Interviewer: The site on this bacterial anti-sigma factor antagonist is largely helical, with greasy side chains lying among charged and polar ones. A binder has to cover the former without burying the latter unpaired.

The target sequence is: MKVTTRQVDGVTILDLSGRITLGEGSVQLRDAVRDLLAKGQKQILLNLGDVNYIDSSGIGELVSAFTTVHNQGGDLKLLNLTKKVHDLLQITKLYTVFDIKDDEASAIASFAR

The starting nanobody is: EVQLVESGGRLVRTGGSLRLSCAASGSISSIGLMGWFRQAPGKEREVVALIHVAIGTTWHADFVKGRFTISRDNAKNTVYLQMNSLKPEDTAVYYCAASTPSRRLGYWGQGTQVTVSS

A model of the two together, with the target as the first chain:
């Protein structure tokens, strides 16, 4: 999985590409979020627009990342779910856990609220 | 306002079984999702299992599949975690959590300690 980082208006955006699965993908997500929190970046937007698959390990890592960021007083939101990822979160009923956005500009603005 | 109270954590031997309970009280009609999380010393809190309150659909983390089972007693507004074939790596504080539309995973219990000895 590829992970790149951007900062826009105090929000840190992780652009994820590939698969969030047991092993590399899940570990990369966990490490990226941990690194941001260690740097004091607590307003985090995960761009999933190029994530084409997520397994049970990846789902667990998303939930754990969400709770870890919120426990430190931050916010973590999801952006641009692909149809495949959306369908998986819907089947598991886990989409209700996350704040899911469809537009980057409005997602960034939502952190100020 | 929702309150969650866990119980049932204790010391058990490797291979043993344990059942955790989480009683929900207060404004419970708005709860859509409940679940169990755990946190080992020096580690991040991680999701163990989730249950959708209305539908009863469950999700279990891969590291507990076949060993742990989440269930709910609707009459008592209580969620359980049946833990079988316990391993030392299952040692953690186990937290109950609840999600409402206005507070996603915003309600947490105090935690209950589970210790699995060799």
């Amino acid at each position: 999985m590829k992970v790149t980082t951007r900062q826009v208006d105090g929000v840190t955006i992780l652009d994820l590409s590939g698969r969030i699965t047991l092993g590399e993908g899940s570990v990369q997500l966990r490490d990226a979020v941990r690194d941001l929190l260690a740097k004091g970046q607590k307003q985090i937007l995960l761009n999933l627009g190029d994530v084409n698959y997520i397994d049970s390990s990846g789902i667990g890592e998303l939930v754990s990342a969400f709770t870890t960021v919120h426990n430190q007083g931050g916010d973590l939101k999801l952006l641009n779910l692909t149809k495949k990822v959306h369908d998986l979160l819907q089947i598991t009923k886990l989409y209700t856990v996350f704040d899911i956005k469809d537009d980057e500009a409005s997602a960034i603005a939502s952190f100020a609220r | 306002e929702v309150q969650l109270v866990e119980s049932g954590g204790r010391l058990v031997r490797t291979g043993g079984s344990l059942r955790l309970s989480c009683a929900a009280s207060g404004s419970i009609s708005s709860i859509g999702l409940m679940g169990w999380f755990r946190q080992a010393p020096g580690k991040e809190r991680e999701v163990v299992a989730l249950i959708h309150v209305a539908i009863g659909t469950t999700w279990h983390a891969d590291f507990v599949k076949g060993r742990f089972t989440i269930s709910r007693d609707n009459a008592k507004n209580t969620v359980y975690l049946q833990m079988n074939s316990l391993k030392p790596e299952d040692t953690a504080v186990y937290y109950c959590a609840a999600s409402t539309p206005s507070r996603r995973l915003g309600y947490w219990g105090q935690g209950t300690q589970v210790t699995v000895s060799s």

How should we read the comparisons?

Designer: Every structure and binding outcome here is a computed prediction, not a measurement. Each variant is built on the best design so far and compared with it. Mutated residues always belong to the binder, and the residues they touch to the target. Numbering runs sequentially along each chain, not by an antibody scheme.

Interviewer: His52, in the CDR2 loop, rests against Lys93. Arg104, in CDR3, lies along Val97, Phe98 and Asp99, hydrogen-bonding to the Phe98 backbone. Would glutamine in place of His52 and tyrosine in place of Arg104 help or hurt?

Designer: Hurt badly, the prediction says, leaving no reliable pose. Tyrosine probably cannot reproduce arginine's flexible reach and positive charge beside Asp99, though either mutation could be responsible.

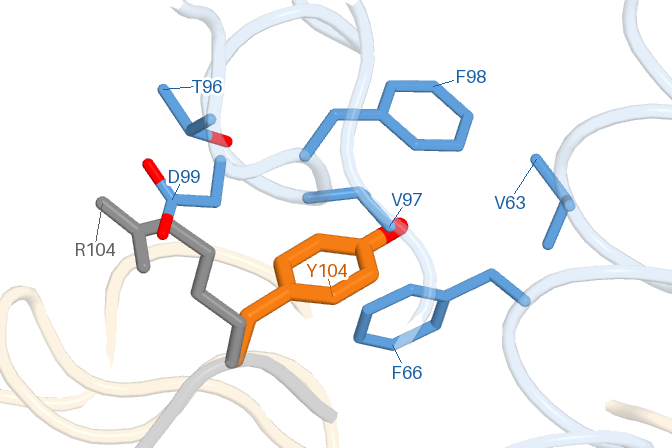
Tyrosine (orange) in place of Arg104 (gray), overlaid on the earlier pose, with target Val97, Phe98 and Asp99 (blue). Throughout, dashed lines are the polar contacts of just the one model drawn; some don't hold up in repeat predictions, and the text doesn't count them.

Interviewer: Consider glutamine in place of both His52, next to Lys93, and Leu33, a CDR1 residue that grazes Val97. Does that raise, lower or preserve binding?

Designer: It sharply lowers predicted binding, and the placement becomes uncertain. Both variants lose His52, hinting that its ring matters.

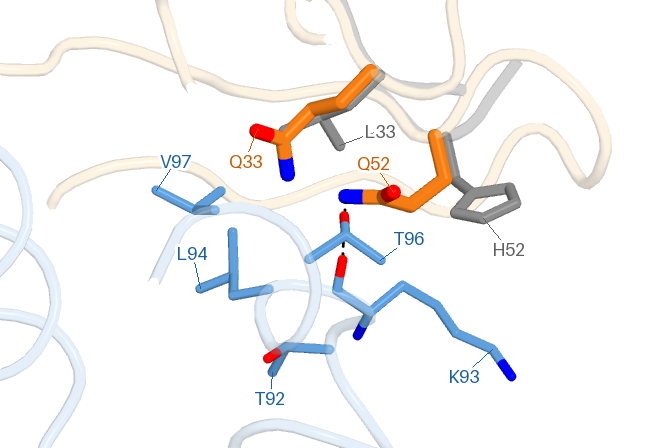
Glutamines in place of His52 and Leu33, with target Lys93 and Val97.

Interviewer: Would asparagine in place of Gly32, which has no steady contact, and proline in place of Arg104, the partner of Phe98, disrupt binding?

Designer: Yes, severely, with no dependable complex predicted. Proline has no side-chain hydrogen-bond donor and may also distort CDR3.

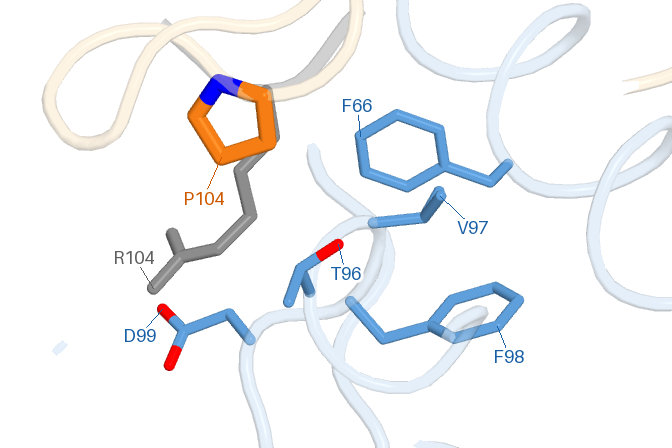
Proline in place of Arg104, overlaid on the earlier pose, with target Phe98 and Asp99.

Interviewer: Leu50 in CDR2 touches Leu94, and Leu105 in CDR3 touches Phe66 and Val97. Would methionine in place of Leu50 and isoleucine in place of Leu105 help or hurt?

Designer: Hurt greatly, in the prediction, and no contacts can be trusted. Both replacements remain hydrophobic, so shape is the likelier problem.

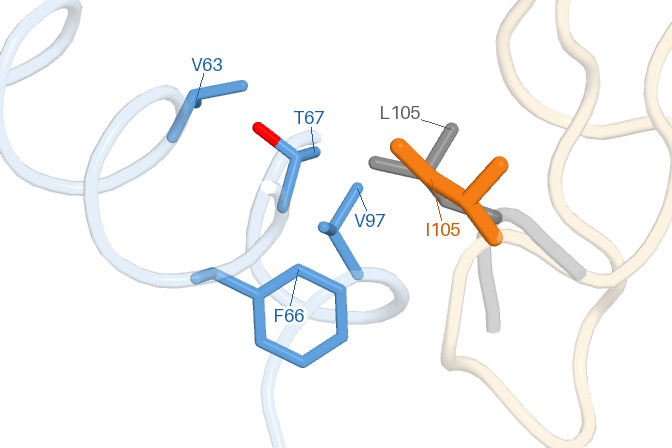
Isoleucine in place of Leu105, with target Phe66 and Val97.

Interviewer: Consider isoleucine in place of both Leu50 and Leu105, facing those same hydrophobic residues. What happens to binding?

Designer: It is predicted to fall steeply, with no settled pose. Isoleucine at 105 is the shared suspect, perhaps because it branches closer to the backbone than leucine.

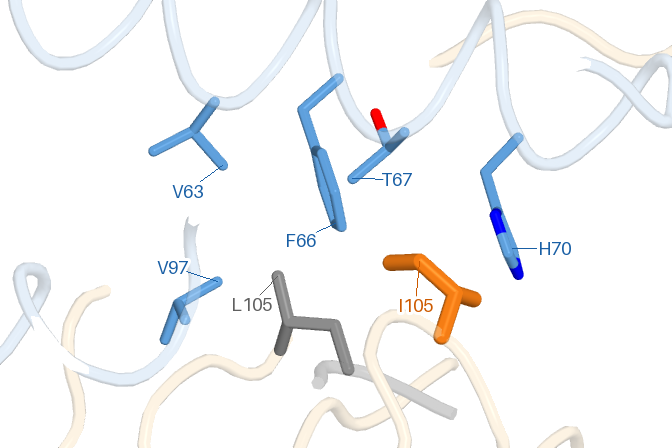
Isoleucine in place of Leu105, with target Val63, Phe66 and Val97.

Interviewer: Thr57 in CDR2 only brushes Ile91. Would valine in place of Thr57, with proline in place of Arg104 beside Phe98, disrupt binding?

Designer: Yes, modelled binding is far worse and the docking unclear. Valine is about threonine's size, so proline seems the more damaging change.

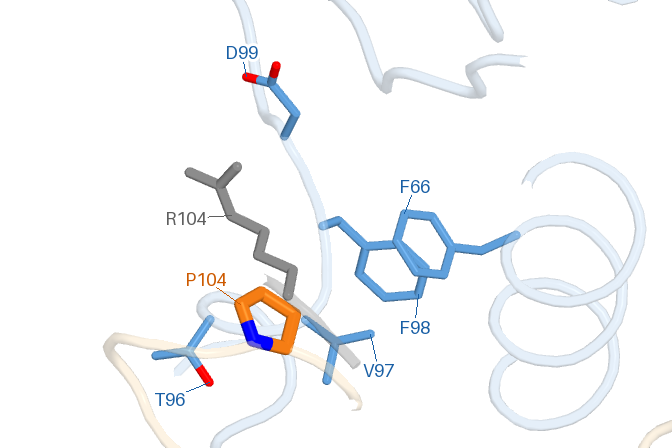
Proline in place of Arg104, with target Val97 and Phe98.

Interviewer: Ile55 in CDR2 skims Lys93. Would glutamate in place of Ile55 help or hurt, again with proline in place of Arg104?

Designer: Hurt, by the prediction. Glutamate could in principle pair with lysine, but there is no credible pose to show it, and proline may mask any benefit.

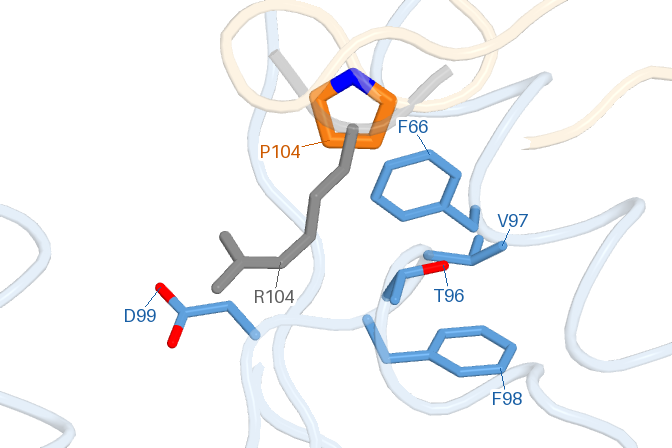
Proline in place of Arg104, with target Phe66 and Asp99.

Interviewer: Consider asparagine in place of Trp59, the CDR2 residue covering Ser56, Ile59 and Gly60, plus methionine in place of Thr57, near Ile91. Does binding rise, fall or hold?

Designer: Predicted binding falls, and the contacts are unresolved. Glycine leaves room on a helix for a broad ring, which asparagine probably cannot fill.

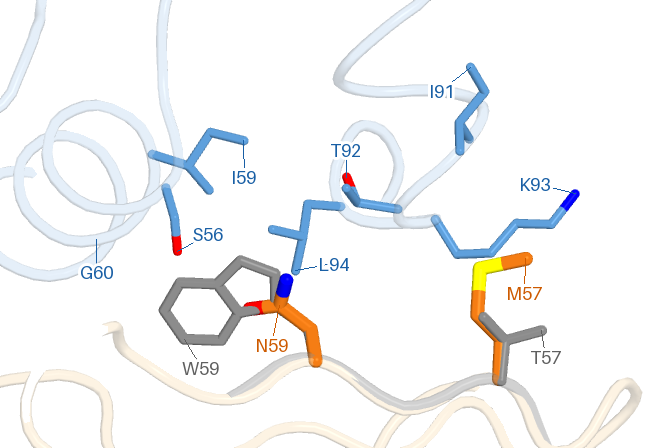
Asparagine in place of Trp59 and methionine in place of Thr57, overlaid on the earlier pose, with target Gly60 and Ile91.

Interviewer: Would tryptophan in place of Leu50, against Leu94, and tyrosine in place of Trp59, over Gly60, disrupt binding?

Designer: Yes, heavily, and no convincing arrangement is predicted. Tryptophan may crowd position 50 while tyrosine covers less of the helix.

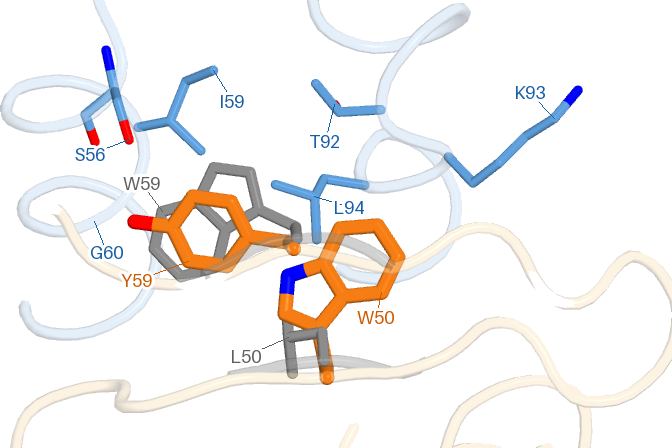
Tryptophan in place of Leu50 and tyrosine in place of Trp59, overlaid on the earlier pose, with target Gly60 and Leu94.

Interviewer: Would aspartate in place of His52, beside Lys93, and tyrosine in place of Arg104, beside Asp99, help or hurt?

Designer: The computed result is much worse, with no firm placement. Any attraction to the lysine apparently fails to offset losing the original side chains.

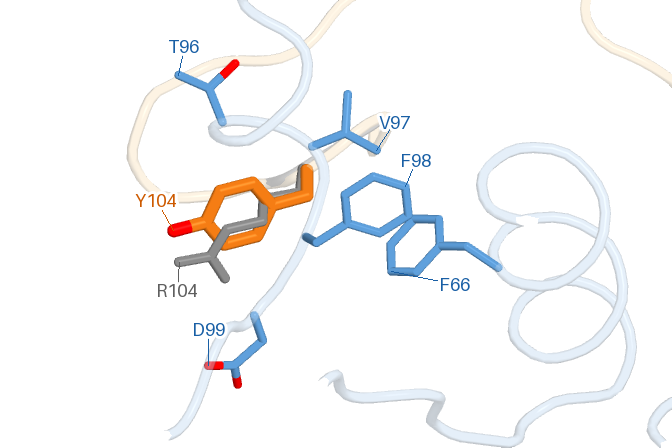
Tyrosine in place of Arg104, overlaid on the earlier pose, with target Phe98 and Asp99.

Interviewer: At those same contacts, consider lysine in place of His52 and isoleucine in place of Arg104. Which way does binding go?

Designer: Down, in the prediction, and the pose is doubtful. Lysine may repel Lys93, and isoleucine's side chain cannot hydrogen-bond to Phe98.

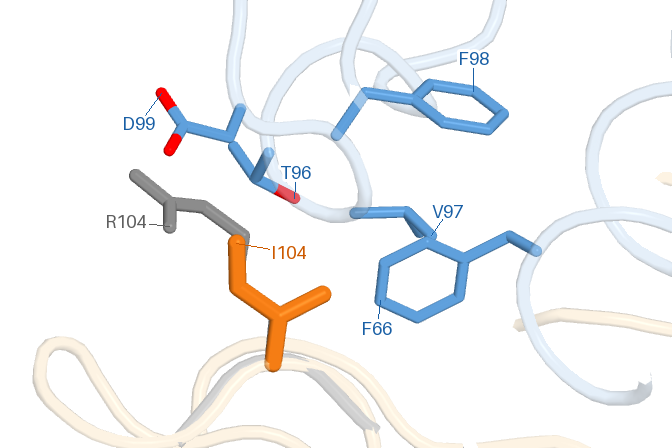
Isoleucine in place of Arg104, overlaid on the earlier pose, with target Val97 and Phe98.

Interviewer: Would glutamine in place of Thr57, near Ile91, and asparagine in place of Trp59, over Ile59 and Gly60, disrupt binding?

Designer: Yes, the predicted loss is large, with no trustworthy interface. Every replacement of Trp59 has accompanied a decline, suggesting that its broad face matters.

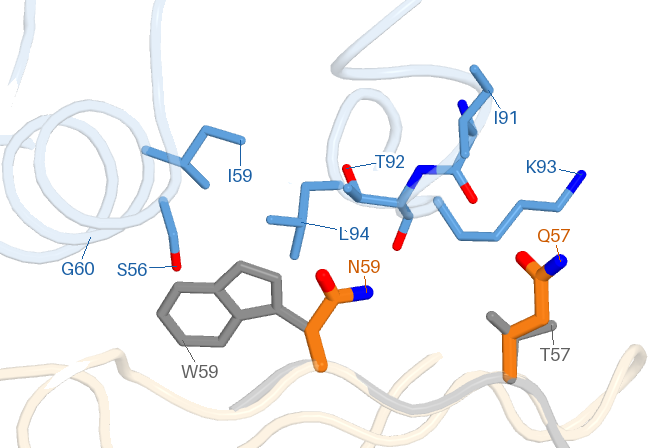
Glutamine in place of Thr57 and asparagine in place of Trp59, overlaid on the earlier pose, with target Ile59 and Ile91.

Interviewer: Would tryptophan in place of Leu50, which meets Leu94, and glutamate in place of Ile55, at the edge of Lys93, help or hurt?

Designer: They are predicted to hurt, leaving the pose undefined. Bulk at 50 is again a plausible cause, though glutamate is not cleared. The starting design remains the best so far.

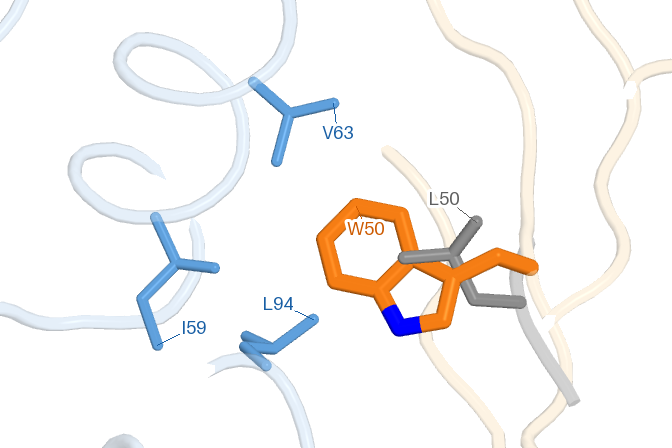
Tryptophan in place of Leu50, with target Ile59, Val63 and Leu94.

Interviewer: Consider glutamine in place of Gly32, which lacks a steady partner, and alanine in place of Leu33, which grazes Val97. Does that raise, lower or preserve binding?

Designer: It raises predicted binding, and both mutations carry forward. Gln32 meets Thr96, while Ala33 lightly brushes Thr96 and Val97. The binder's Thr57 and Ser99 gain hydrogen bonds to the backbones of Thr92 and Thr96 respectively, although its Val47 loses a backbone bond to Ser64. A smaller residue at 33 may let the loops settle differently, but the credit cannot be divided.

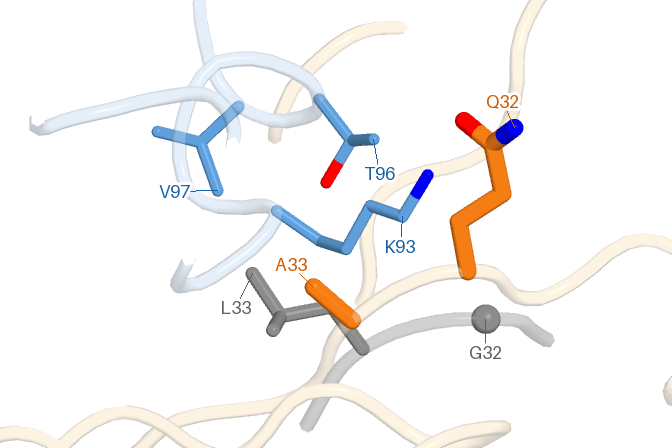
Glutamine in place of Gly32 and alanine in place of Leu33, with target Thr96 and Val97.

Interviewer: Would tyrosine in place of His52, against Lys93, and leucine in place of Thr57, now bonded to Thr92, disrupt binding?

Designer: Yes, drastically, with no secure pose predicted. Two larger side chains may overcrowd this stretch of the target.

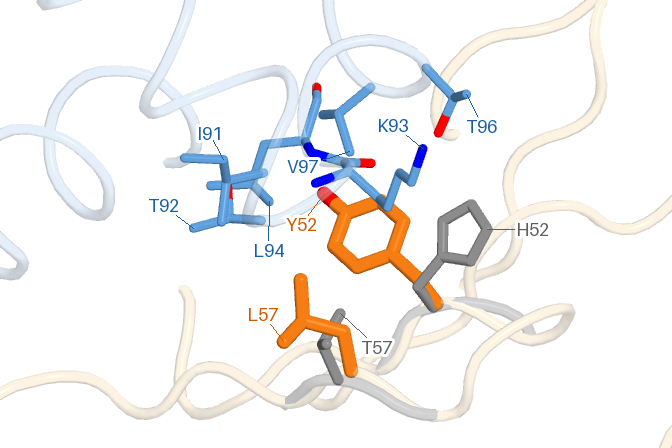
Tyrosine in place of His52 and leucine in place of Thr57, with target Thr92 and Lys93.

Interviewer: Would methionine in place of Leu50, against Leu94, and valine in place of Thr57, the partner of Thr92, help or hurt?

Designer: Help, according to the prediction, making this the best design so far. Met50 keeps the Leu94 contact, and Val57 touches Thr92 without the hydrogen bond. The binder's Val47 regains its bond to Ser64, while its Gln32, Ser99 and Arg104 lose interactions with Thr96. Flexible methionine may fit more comfortably, but the contacts do not clearly explain the gain. Its acceptance here adds to the suspicion of the earlier isoleucine at 105.

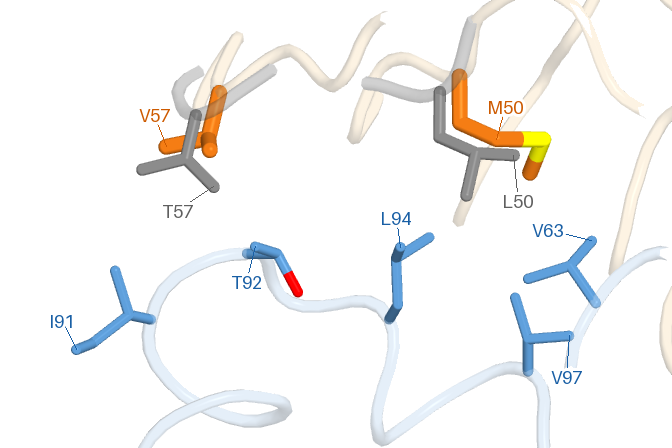
Methionine in place of Leu50 and valine in place of Thr57, with target Thr92 and Leu94.

Interviewer: Consider lysine in place of Gln32, now scarcely reaching Thr96, and proline in place of Arg104, which spans Phe66 and Val97 through Asp99. How does binding respond?

Designer: Predicted binding drops sharply, and the pose is unreliable. As before, proline probably costs the bond to Phe98, though lysine may contribute.

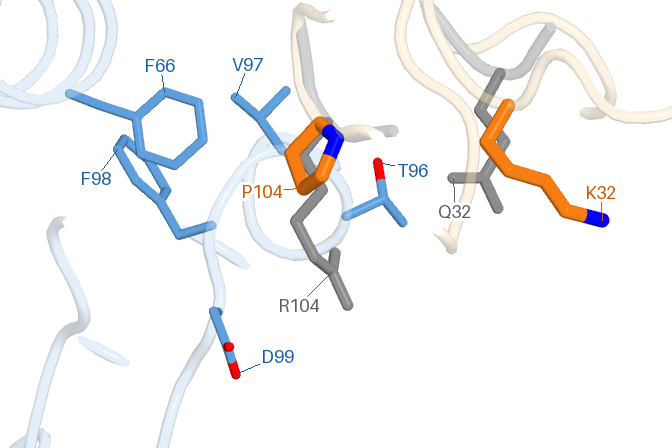
Lysine in place of Gln32 and proline in place of Arg104, with target Thr96 and Phe98.

Interviewer: Ile55 now rests on Lys93, and Val57 on Thr92. Would aspartate in place of Ile55 and threonine in place of Val57 disrupt binding?

Designer: No, they enhance predicted binding, and both are kept. Asp55 forms a salt bridge with Lys93. The restored Thr57 touches Thr92 and Lys93 without recovering its earlier hydrogen bond. Charge pairing is a plausible explanation, though neither mutation is isolated.

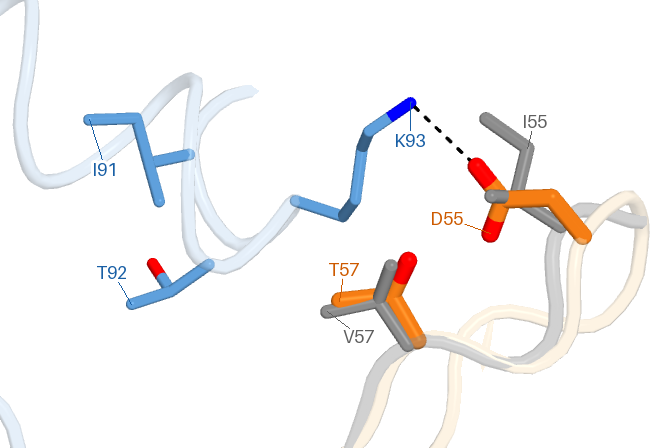
Aspartate in place of Ile55 and threonine in place of Val57, with target Thr92 and Lys93.

Interviewer: Arg104 now bonds to the backbones of Thr96 and Phe98, and Leu105 still meets Phe66 and Val97. Would tryptophan in place of Arg104 and valine in place of Leu105 help or hurt?

Designer: Hurt greatly, with no believable complex predicted. Tryptophan is unlikely to bridge both backbone sites, and shorter valine may underfill the hydrophobic patch.

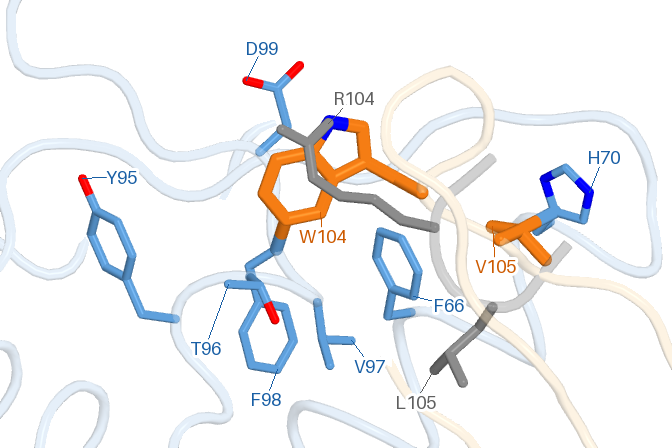
Tryptophan in place of Arg104 and valine in place of Leu105, with target Phe66, Val97 and Phe98.

Interviewer: Which design is best overall?

Designer: The one carrying Gln32, Ala33, Met50 and Asp55, with position 57 back at threonine. It is predicted to bind far better than the start, with a confidently modelled interface.

Its sequence is: EVQLVESGGRLVRTGGSLRLSCAASGSISSIQAMGWFRQAPGKEREVVAMIHVADGTTWHADFVKGRFTISRDNAKNTVYLQMNSLKPEDTAVYYCAASTPSRRLGYWGQGTQVTVSS

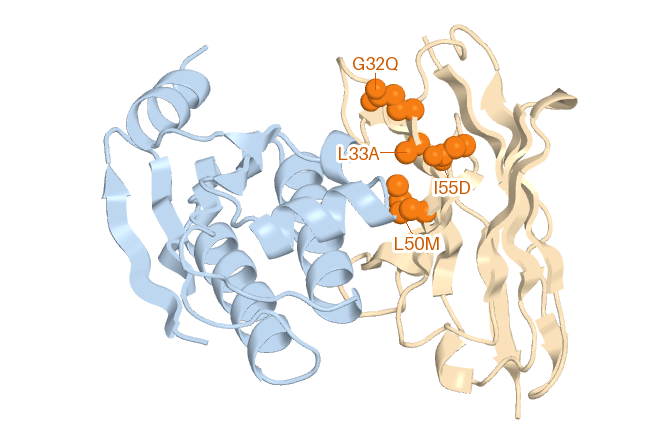
The final complex, with the target pale blue, the binder pale orange and side chains that differ from the start as orange spheres.

Interviewer: What does this target want from a binder?

Designer: The predictions favor hydrophobic side chains of particular shapes: broad Trp59 over the target's Ile59 and Gly60, flexible Met50 against Leu94, and Leu105 against Phe66 and Val97. The binder's framework adds Phe37, Val47 and Trp108 along the target helix from Gly60 to Thr67.

Around that patch, they favor matched polar partners. The binder's Arg104 donates hydrogen bonds to the target backbone, while its His52, Asp55 and compact Thr57 gather around Lys93. Framework Glu44 pairs with the target's Arg34, and framework Asp62 hydrogen-bonds to Ser56. In CDR1, glutamine at 32 and a small alanine at 33 are favored together.

They disfavor replacing His52, Trp59 or Arg104, putting tryptophan at 50, or using isoleucine or valine at 105. Because the mutations all come in pairs, those warnings rest on recurring patterns, and the most repeated is to keep arginine at 104.